# Reshaping a nanobody against a zinc-finger protein

The target is a transcription factor zinc-finger domain-containing protein from Gammaproteobacteria: MQCPKCLSDMTVIDYQGIEIDRCSDCFGMFFDHLEKEDLKALEGADSIDIGDEFVGARFNEILDVPCPKCNVKMDHVLHKEPFEIKFESCPQCHGAYFDAGEFRDYMEEEIFDQFQDIVRHIE

The starting binder is a nanobody: QVQLVESGGGLVQAGGTLKLSCAASGSISSMYAMAWYRQAPGKQRELVASIFRNGNTYYADSVKGRFTISKDNAENTLYLRMNSLKPEDTAVYYCKAFEWRGDRLQAYWGQGTQVTVSS

Folding the sequences together gives this model.
């Protein structure tokens, strides 16, 4: 599986029974299937989203991002209020891609309820 | 449908400089991304550097600060300037382009150019 942002290989990480693909270079992450129950199981987001948020931010401006699984264009999910939440969502497989640091930020206590609600609506 | 032809490889002394070129048979201005990969004998092919449509670039840690990726949209050519070359940079270097064809991403590879860095 090839990272759609930095074009390096992605490696599979198994965290608490959830498989995550993470880019070996930029550390962006693809969740093949992301549901509300998966978010509850990922309390240790700092242990999986290990990338540099400044590196991740450089990729935020890349548009028309391909799904690493399906090779179709992903939907850019963007919610600005009350907290800014953005990521790519595949309309075909419903996977989600996050630049390094984004998932870690959204799992913060203040943001988490908004994030869960957004994930529920993209199913 | 896009053909890519690499050139500029060869034998160079350690510490030397080479500039690789990748000539495309069509426009590169609308490519999603272009990249250089390399494969040393007995090793997996690895990403060296990438450049996106918006001009953003990314480099593997092993070449950061020594290599520069660039492109010339008018000449439909991708470049890799390699400075401070080391023997471990010895590999076949490949050009790759990524193009949206409708709603599917299509990839094209070049045939490769050999770079050999002597100690």
């Amino acid at each position: 599986m090839q990272c759609p942002k930095c074009l390096s290989d992605m490696t599979v990480i198994d965290y608490q029974g959830i498989e995550i693909d993470r880019c070996s270079d930029c550390f962006g992450m693809f969740f093949d299937h992301l549901e509300k129950e998966d978010l509850k199981a990922l309390e240790g987001a700092d242990s999986i989203d290990i990338g540099d948020e400044f590196v991740g931010a450089r990729f935020n401006e890349i548009l028309d991002v391909p799904c690493p699984k399906c090779n179709v264009k992903m939907d850019h999910v963007l919610h600005k209020e009350p907290f800014e939440i953005k990521f790519e969502s595949c309309p075909q497989c419903h996977g989600a891609y996050f630049d390094a640091g984004e998932f870690r930020d959204y799992m913060e206590e203040e943001i988490f309820d908004q994030f869960q609600d957004i994930v529920r609506h993209i199913e | 449908q896009v053909q890519l032809v690499e050139s500029g490889g060869g034998l160079v002394q350690a510490g030397g400089t080479l500039k690789l070129s990748c000539a495309a048979s069509g426009s590169i201005s609308s490519m999603y991304a272009m990249a250089w990969y390399r494969q040393a004998p007995g090793k997996q092919r690895e990403l060296v550097a990438s450049i996106f449509r918006n001009g953003n670039t990314y480099y593997a840690d092993s070449v950061k600060g020594r290599f520069t990726i660039s492109k010339d949209n008018a000449e439909n050519t991708l470049y890799l300037r390699m400075n401070s070359l080391k023997p471990e940079d010895t590999a076949v270097y490949y050009c790759k382009a990524f193009e949206w064809r409708g709603d599917r991403l299509q990839a094209y590879w070049g045939q490769g150019t050999q770079v050999t860095v002597s100690s």

The site consists mostly of target loops: Gln2 to Asp9, nearby Asp25, Ile62 to Pro66 and Cys70 to Lys73. The target's helical Arg58, Phe59 and Glu61 also belong to it. Facing them are the nanobody's binding loops, CDR1 to CDR3, and part of its framework.

Numbering runs sequentially along each chain, and every substitution is in the binder. All structures and effects on binding are computed predictions, not measurements.

## 1. What does phenylalanine 52 to valine do?

The candidate ranks worse than the start and is dropped. In CDR2, Phe52 rests against the target's Lys5, Leu7 and Ile62, whereas valine only grazes Lys5 and Ile62, probably because it is too short. Binder Asn54 now meets target Ile62, but Tyr37, Leu47 and Lys96 of the binder lose contacts.

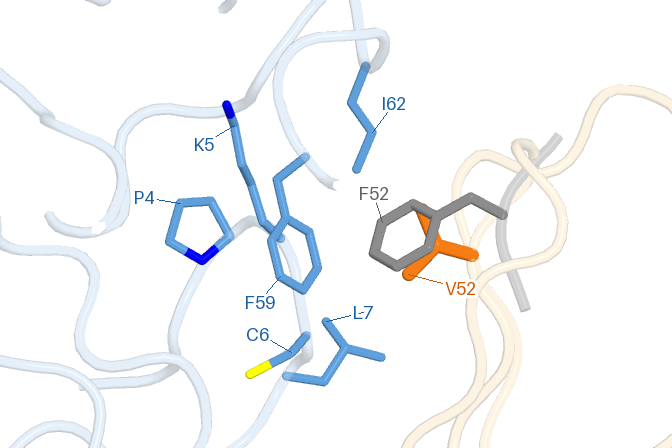
Phenylalanine 52 (gray) to valine (orange), with target residues including Lys5, Leu7 and Ile62 in blue. Here and below, any dashes link polar atoms that lie close in one sampled model; the text counts only contacts that most of the models share.

## 2. How does tyrosine 32 to phenylalanine fare?

It underperforms in silico. The CDR1 ring still lies against the target's Ile62, Val65 and Pro66, but removing the hydroxyl removes a hydrogen bond to the Pro4 backbone, a plausible cause. Binder Ser50 also loses touch with target Leu7.

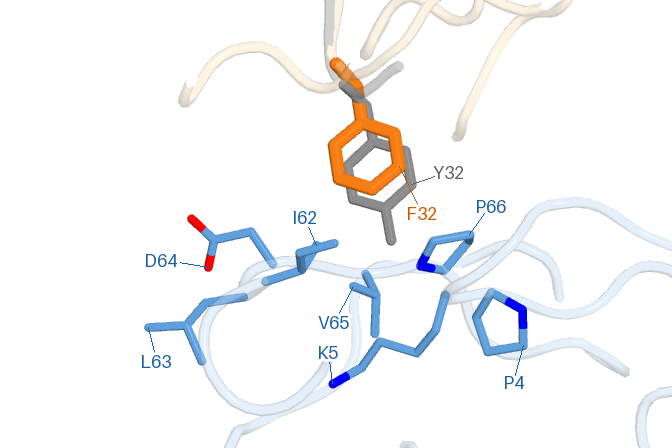
Tyrosine 32 to phenylalanine, near target Pro4, Ile62, Val65 and Pro66.

## 3. What about phenylalanine 98 to glutamate?

The modelled interface deteriorates sharply, leaving no reliable pose. Phe98 in CDR3 leans on the target's Leu7, and a carboxylate is likely a poor partner for that hydrophobic side chain.

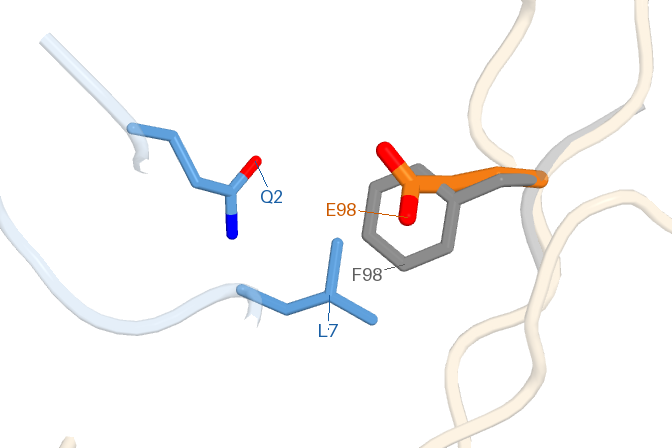
Phenylalanine 98 to glutamate, laid onto the earlier pose beside target Gln2 and Leu7.

## 4. Where does asparagine 54 to leucine rank?

It ranks far worse, and the binder cannot be placed with confidence. Asn54 in CDR2 only brushes the target's Glu61 and Ile62, so its contacts do not explain the drop.

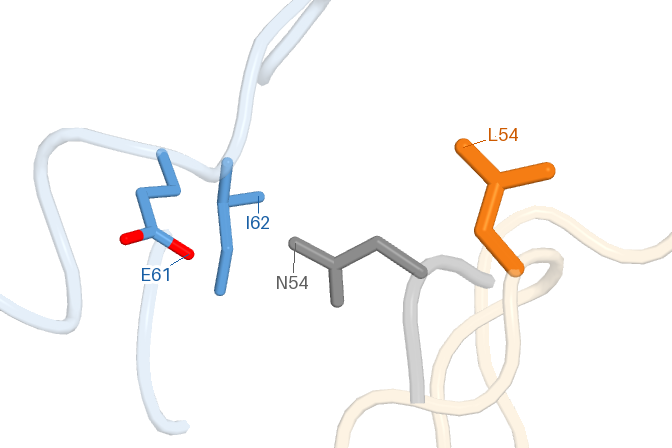
Asparagine 54 to leucine, near target Glu61 and Ile62.

## 5. What follows from leucine 105 to tryptophan?

This substitution is predicted to be very harmful. Leu105 in CDR3 nestles against target Pro66 and shares a backbone hydrogen bond with target Asn71. Tryptophan yields no convincing pose, perhaps because its bulky rings do not fit.

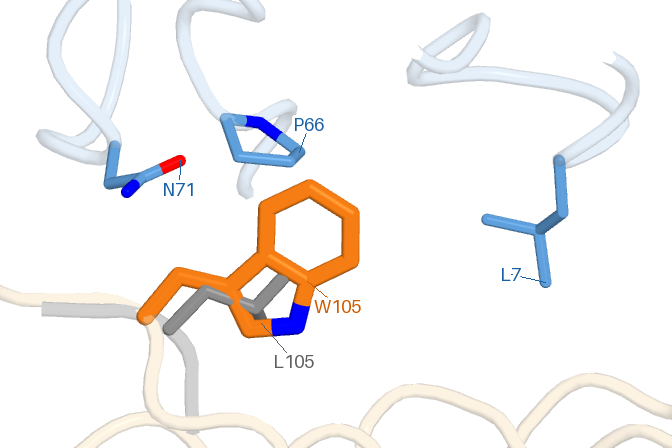
Leucine 105 to tryptophan, near target Leu7, Pro66 and Asn71.

## 6. How does lysine 96 to tyrosine compare?

It underperforms badly in silico. Lys96 in CDR3 donates a hydrogen bond to the target's Gln2. With tyrosine the pose becomes uncertain, suggesting that a rigid ring cannot replace the flexible, amine-tipped chain.

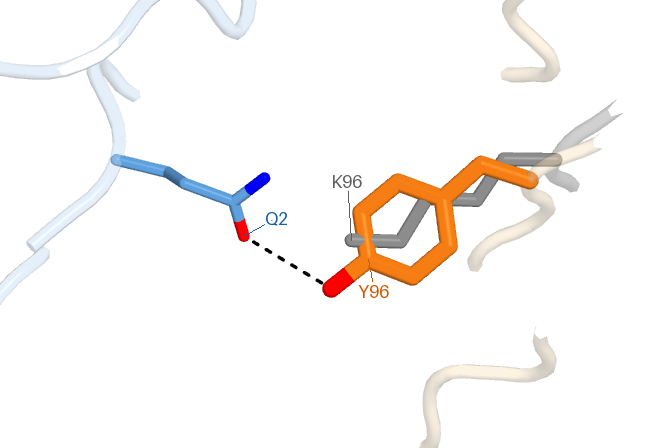
Lysine 96 to tyrosine, beside target Gln2.

## 7. What does tyrosine 58 to histidine do?

The modelled interface improves, making this the best design so far, and His58 is carried forward. In CDR2, Tyr58 lies against the target's Cys6, Asp25 and Phe59. Histidine gives up Phe59, keeps the others and adds hydrogen bonds to target Ser8 and Asp25. A smaller ring that can both donate and accept hydrogen bonds seems to suit this polar patch.

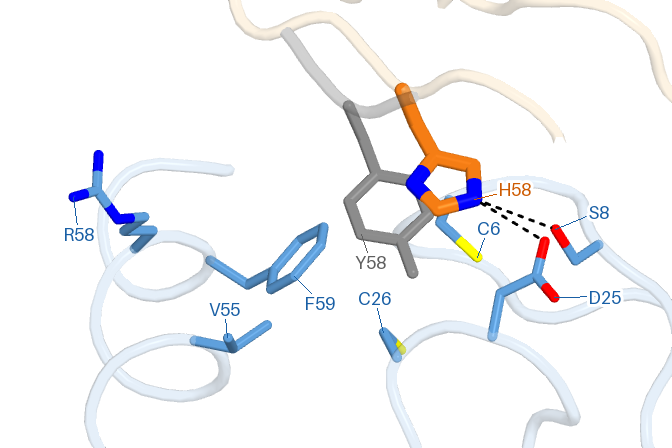
Tyrosine 58 to histidine, near target Cys6, Ser8, Asp25 and Phe59.

## 8. How does phenylalanine 98 to tyrosine fare?

It ranks about level with the best design so far and is not adopted. Either ring contacts the target's Leu7. Given the glutamate result, an uncharged aromatic surface appears to be what serves here.

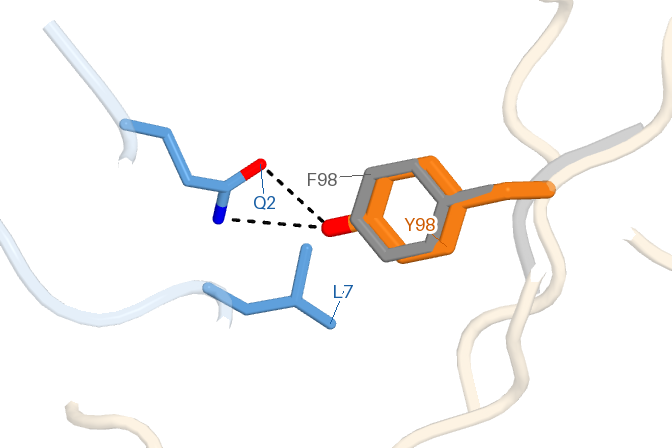
Phenylalanine 98 to tyrosine, near target Gln2 and Leu7.

## 9. What about alanine 33 to glutamate?

The candidate ranks far worse, with no dependable pose. Ala33 in CDR1 sits just within reach of target Leu7, so glutamate probably forces bulk and charge into a tight, nonpolar space.

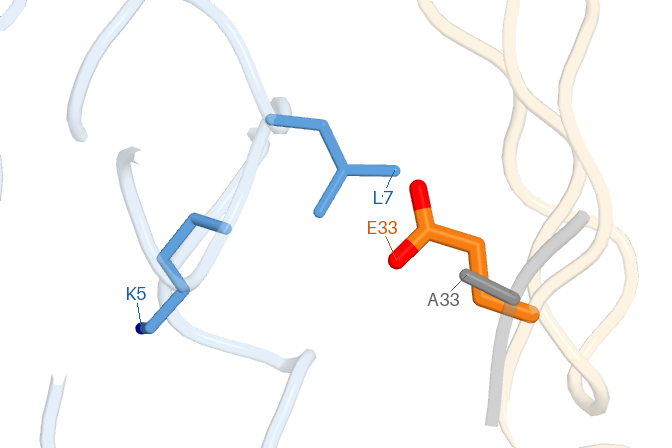
Alanine 33 to glutamate, near target Lys5 and Leu7.

## 10. What follows from phenylalanine 52 to isoleucine?

It is predicted to be harmless but no gain, so Phe52 stays. The ring by now touches the target's Lys5, Cys6, Leu7 and Ile62. Isoleucine keeps all but Cys6, apparently supplying enough hydrophobic bulk, and binder Asn54 gains contact with target Ile62.

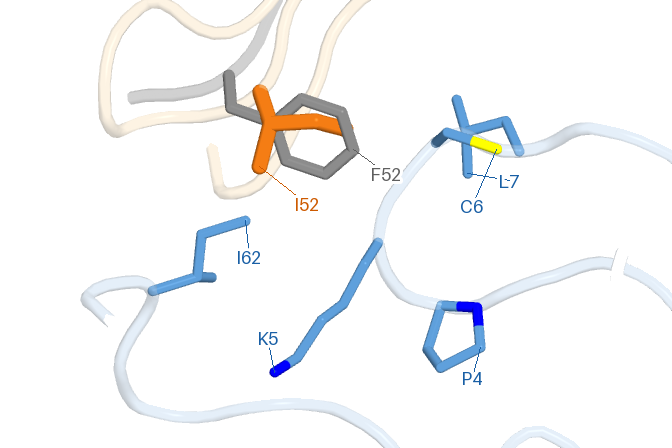
Phenylalanine 52 to isoleucine, near target Lys5, Cys6, Leu7 and Ile62.

## 11. Where does aspartate 103 to leucine rank?

It ranks about the same and is set aside. This CDR3 position bonds to target Lys73 backbone to backbone, which leucine can do too. Binder His58 and Arg104 lose their packing against target Asp25 and Val72, respectively, at no evident cost.

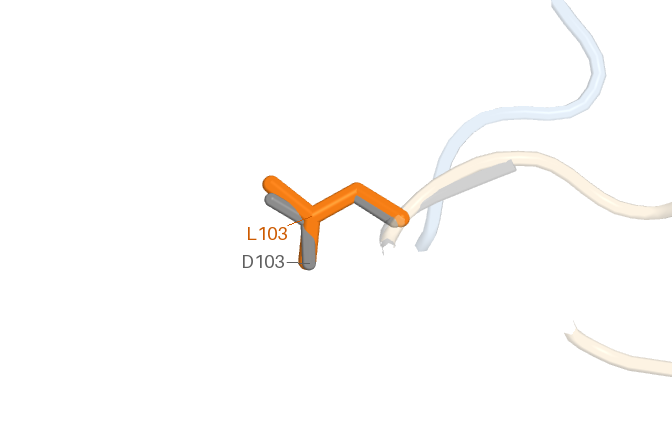
Aspartate 103 to leucine, with no target residue close enough to draw.

## 12. How does phenylalanine 52 to leucine compare?

The modelled interface holds steady, and Phe52 remains. Leucine keeps target Ile62 but loses the ring's contacts with Lys5, Cys6 and Leu7, which suggests those particular contacts are dispensable.

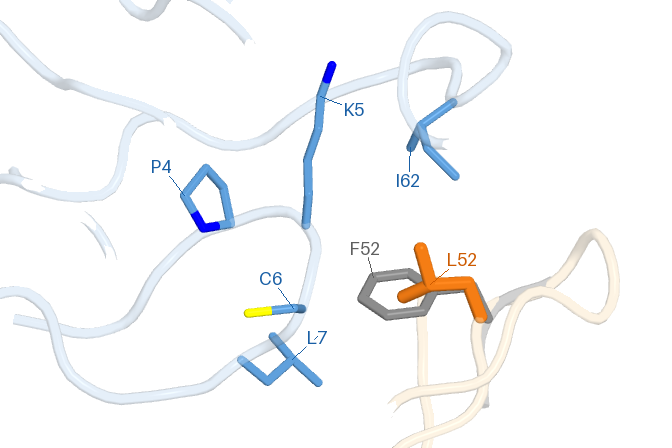
Phenylalanine 52 to leucine, near target Lys5, Cys6, Leu7 and Ile62.

## 13. What does serine 50 to threonine do?

The modelled interface deteriorates greatly. At this CDR2 position, both residues hydrogen-bond to the target's Cys6 backbone and touch Leu7. However, binder Phe52 loses target Leu7, and binder Asn56 loses its bond to the target's Arg58 backbone. The extra methyl may nudge the loop, though these losses hardly explain so large an effect.

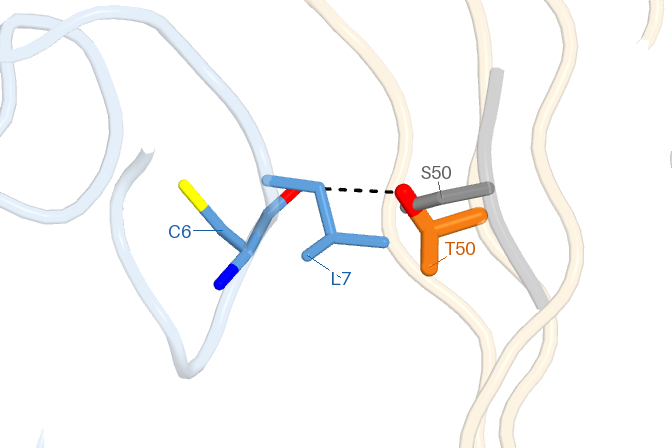
Serine 50 to threonine, beside target Cys6 and Leu7.

## 14. How does arginine 53 to tyrosine fare?

It outperforms the best design so far in silico, and Tyr53 is kept alongside His58. In CDR2, arginine's salt bridge to target Asp64 gives way to a hydrogen bond with the Leu63 backbone. Binder Tyr32 loses target Val65, and binder Asn56 its bond to target Arg58. Tyrosine's lower flexibility may help, but the contacts alone do not account for the gain.

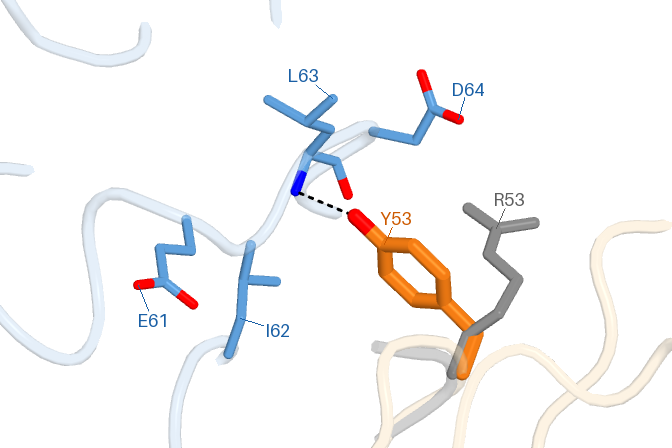
Arginine 53 to tyrosine, near target Leu63 and Asp64.

## 15. What about lysine 96 to serine?

It is predicted to be strongly harmful, and no trustworthy pose emerges. Serine is probably too short to reproduce lysine's hydrogen bond to target Gln2. Together with the tyrosine result, this points to a need for lysine's reach, charge or both.

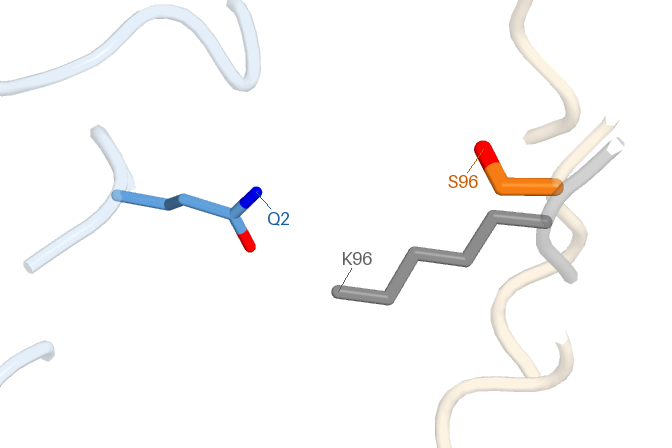
Lysine 96 to serine, beside target Gln2.

## 16. Where does tyrosine 32 to lysine rank?

Far worse than the best design so far. Tyr32 now hydrogen-bonds to the target backbone at Leu63 and Asp64 and presses against Asp64 and Pro66. Lysine keeps the bonds but lies against target Val65 instead. Binder His58 gains contact with target Phe59 and Leu105 gains a bond to target Asn71, yet these apparently cannot offset the lost ring.

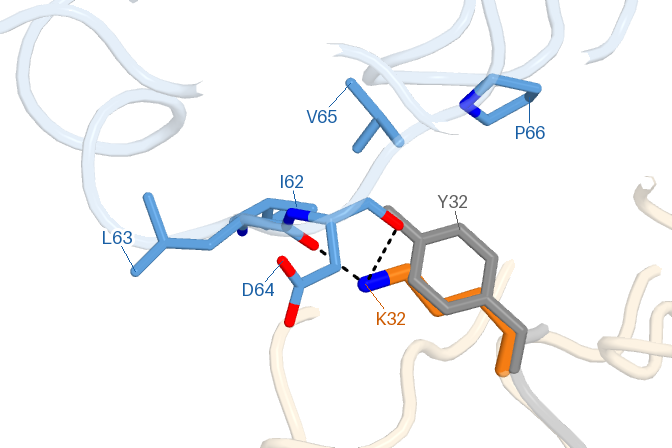
Tyrosine 32 to lysine, near target Leu63, Asp64, Val65 and Pro66.

## 17. What does phenylalanine 52 to valine do now?

With His58 and Tyr53 present, it underperforms heavily in silico. Valine loses the target's Lys5, Cys6 and Leu7 and keeps Ile62. Leucine shows that same pattern without penalty in the earlier design, so valine's smaller size may matter in a way the contacts miss.

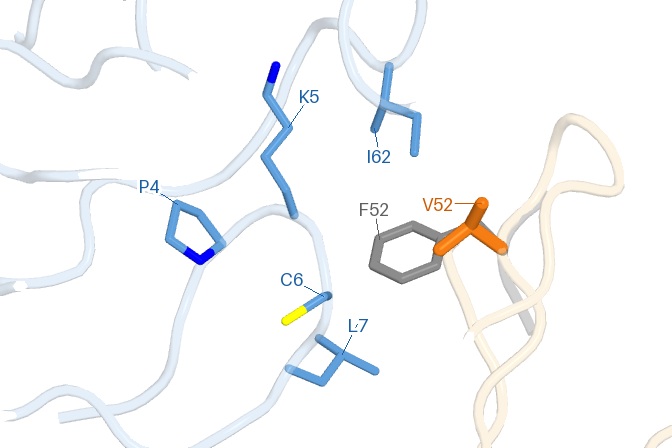
Phenylalanine 52 to valine, near target Lys5, Cys6, Leu7 and Ile62.

## 18. How does aspartate 103 to threonine compare?

It is predicted to be neutral and is not kept. The backbone bond to target Lys73 survives again, suggesting that this side chain matters little. Binder His58 trades its hydrogen bond to target Asp25 for contact with Phe59, and binder Leu47 loses target Ser8.

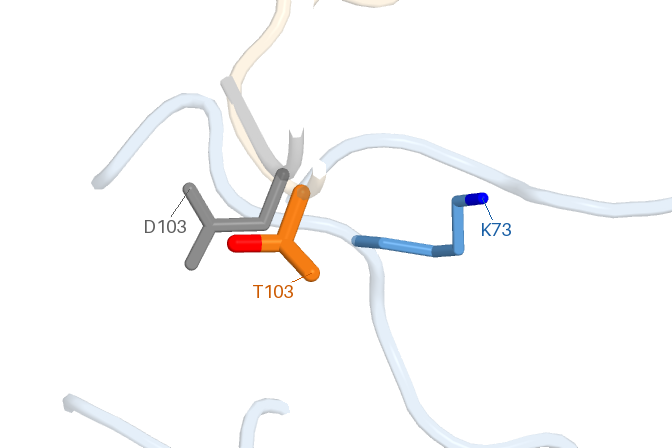
Aspartate 103 to threonine, beside target Lys73.

## What this target wants from a binder

The best design overall combines tyrosine 58 to histidine with arginine 53 to tyrosine: QVQLVESGGGLVQAGGTLKLSCAASGSISSMYAMAWYRQAPGKQRELVASIFYNGNTHYADSVKGRFTISKDNAENTLYLRMNSLKPEDTAVYYCKAFEWRGDRLQAYWGQGTQVTVSS

It ranks far better than the start, and its predicted interface is moderately confident.

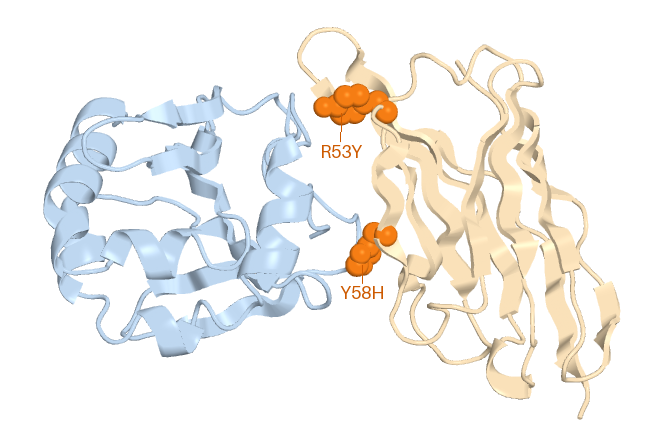
The final complex, with the target pale blue, the binder pale orange and binder Tyr53 and His58 as orange spheres.

The predictions favor a snug, uncharged surround for the target's Leu7. The binder supplies it with framework Leu47, small Ala33 and Ser50, an aromatic ring at 98, and phenylalanine, isoleucine or leucine at 52. Around target Pro66, they favor binder Tyr32 and Leu105, joined by Trp100. Binder Lys96 and framework Tyr37 hydrogen-bond to target Gln2. The roles of Tyr37, Leu47 and Trp100 rest on modelled contacts alone.

In CDR2, the predictions prefer rings that can form hydrogen bonds: histidine at 58 facing target Asp25, and tyrosine at 53 facing the target's Leu63 backbone. Binder position 103 works through its backbone and accepts varied side chains.

On this computed evidence, avoid glutamate at 33 or 98, valine at 52, leucine at 54, extra bulk at 50 or 105, and giving up either Tyr32 or Lys96.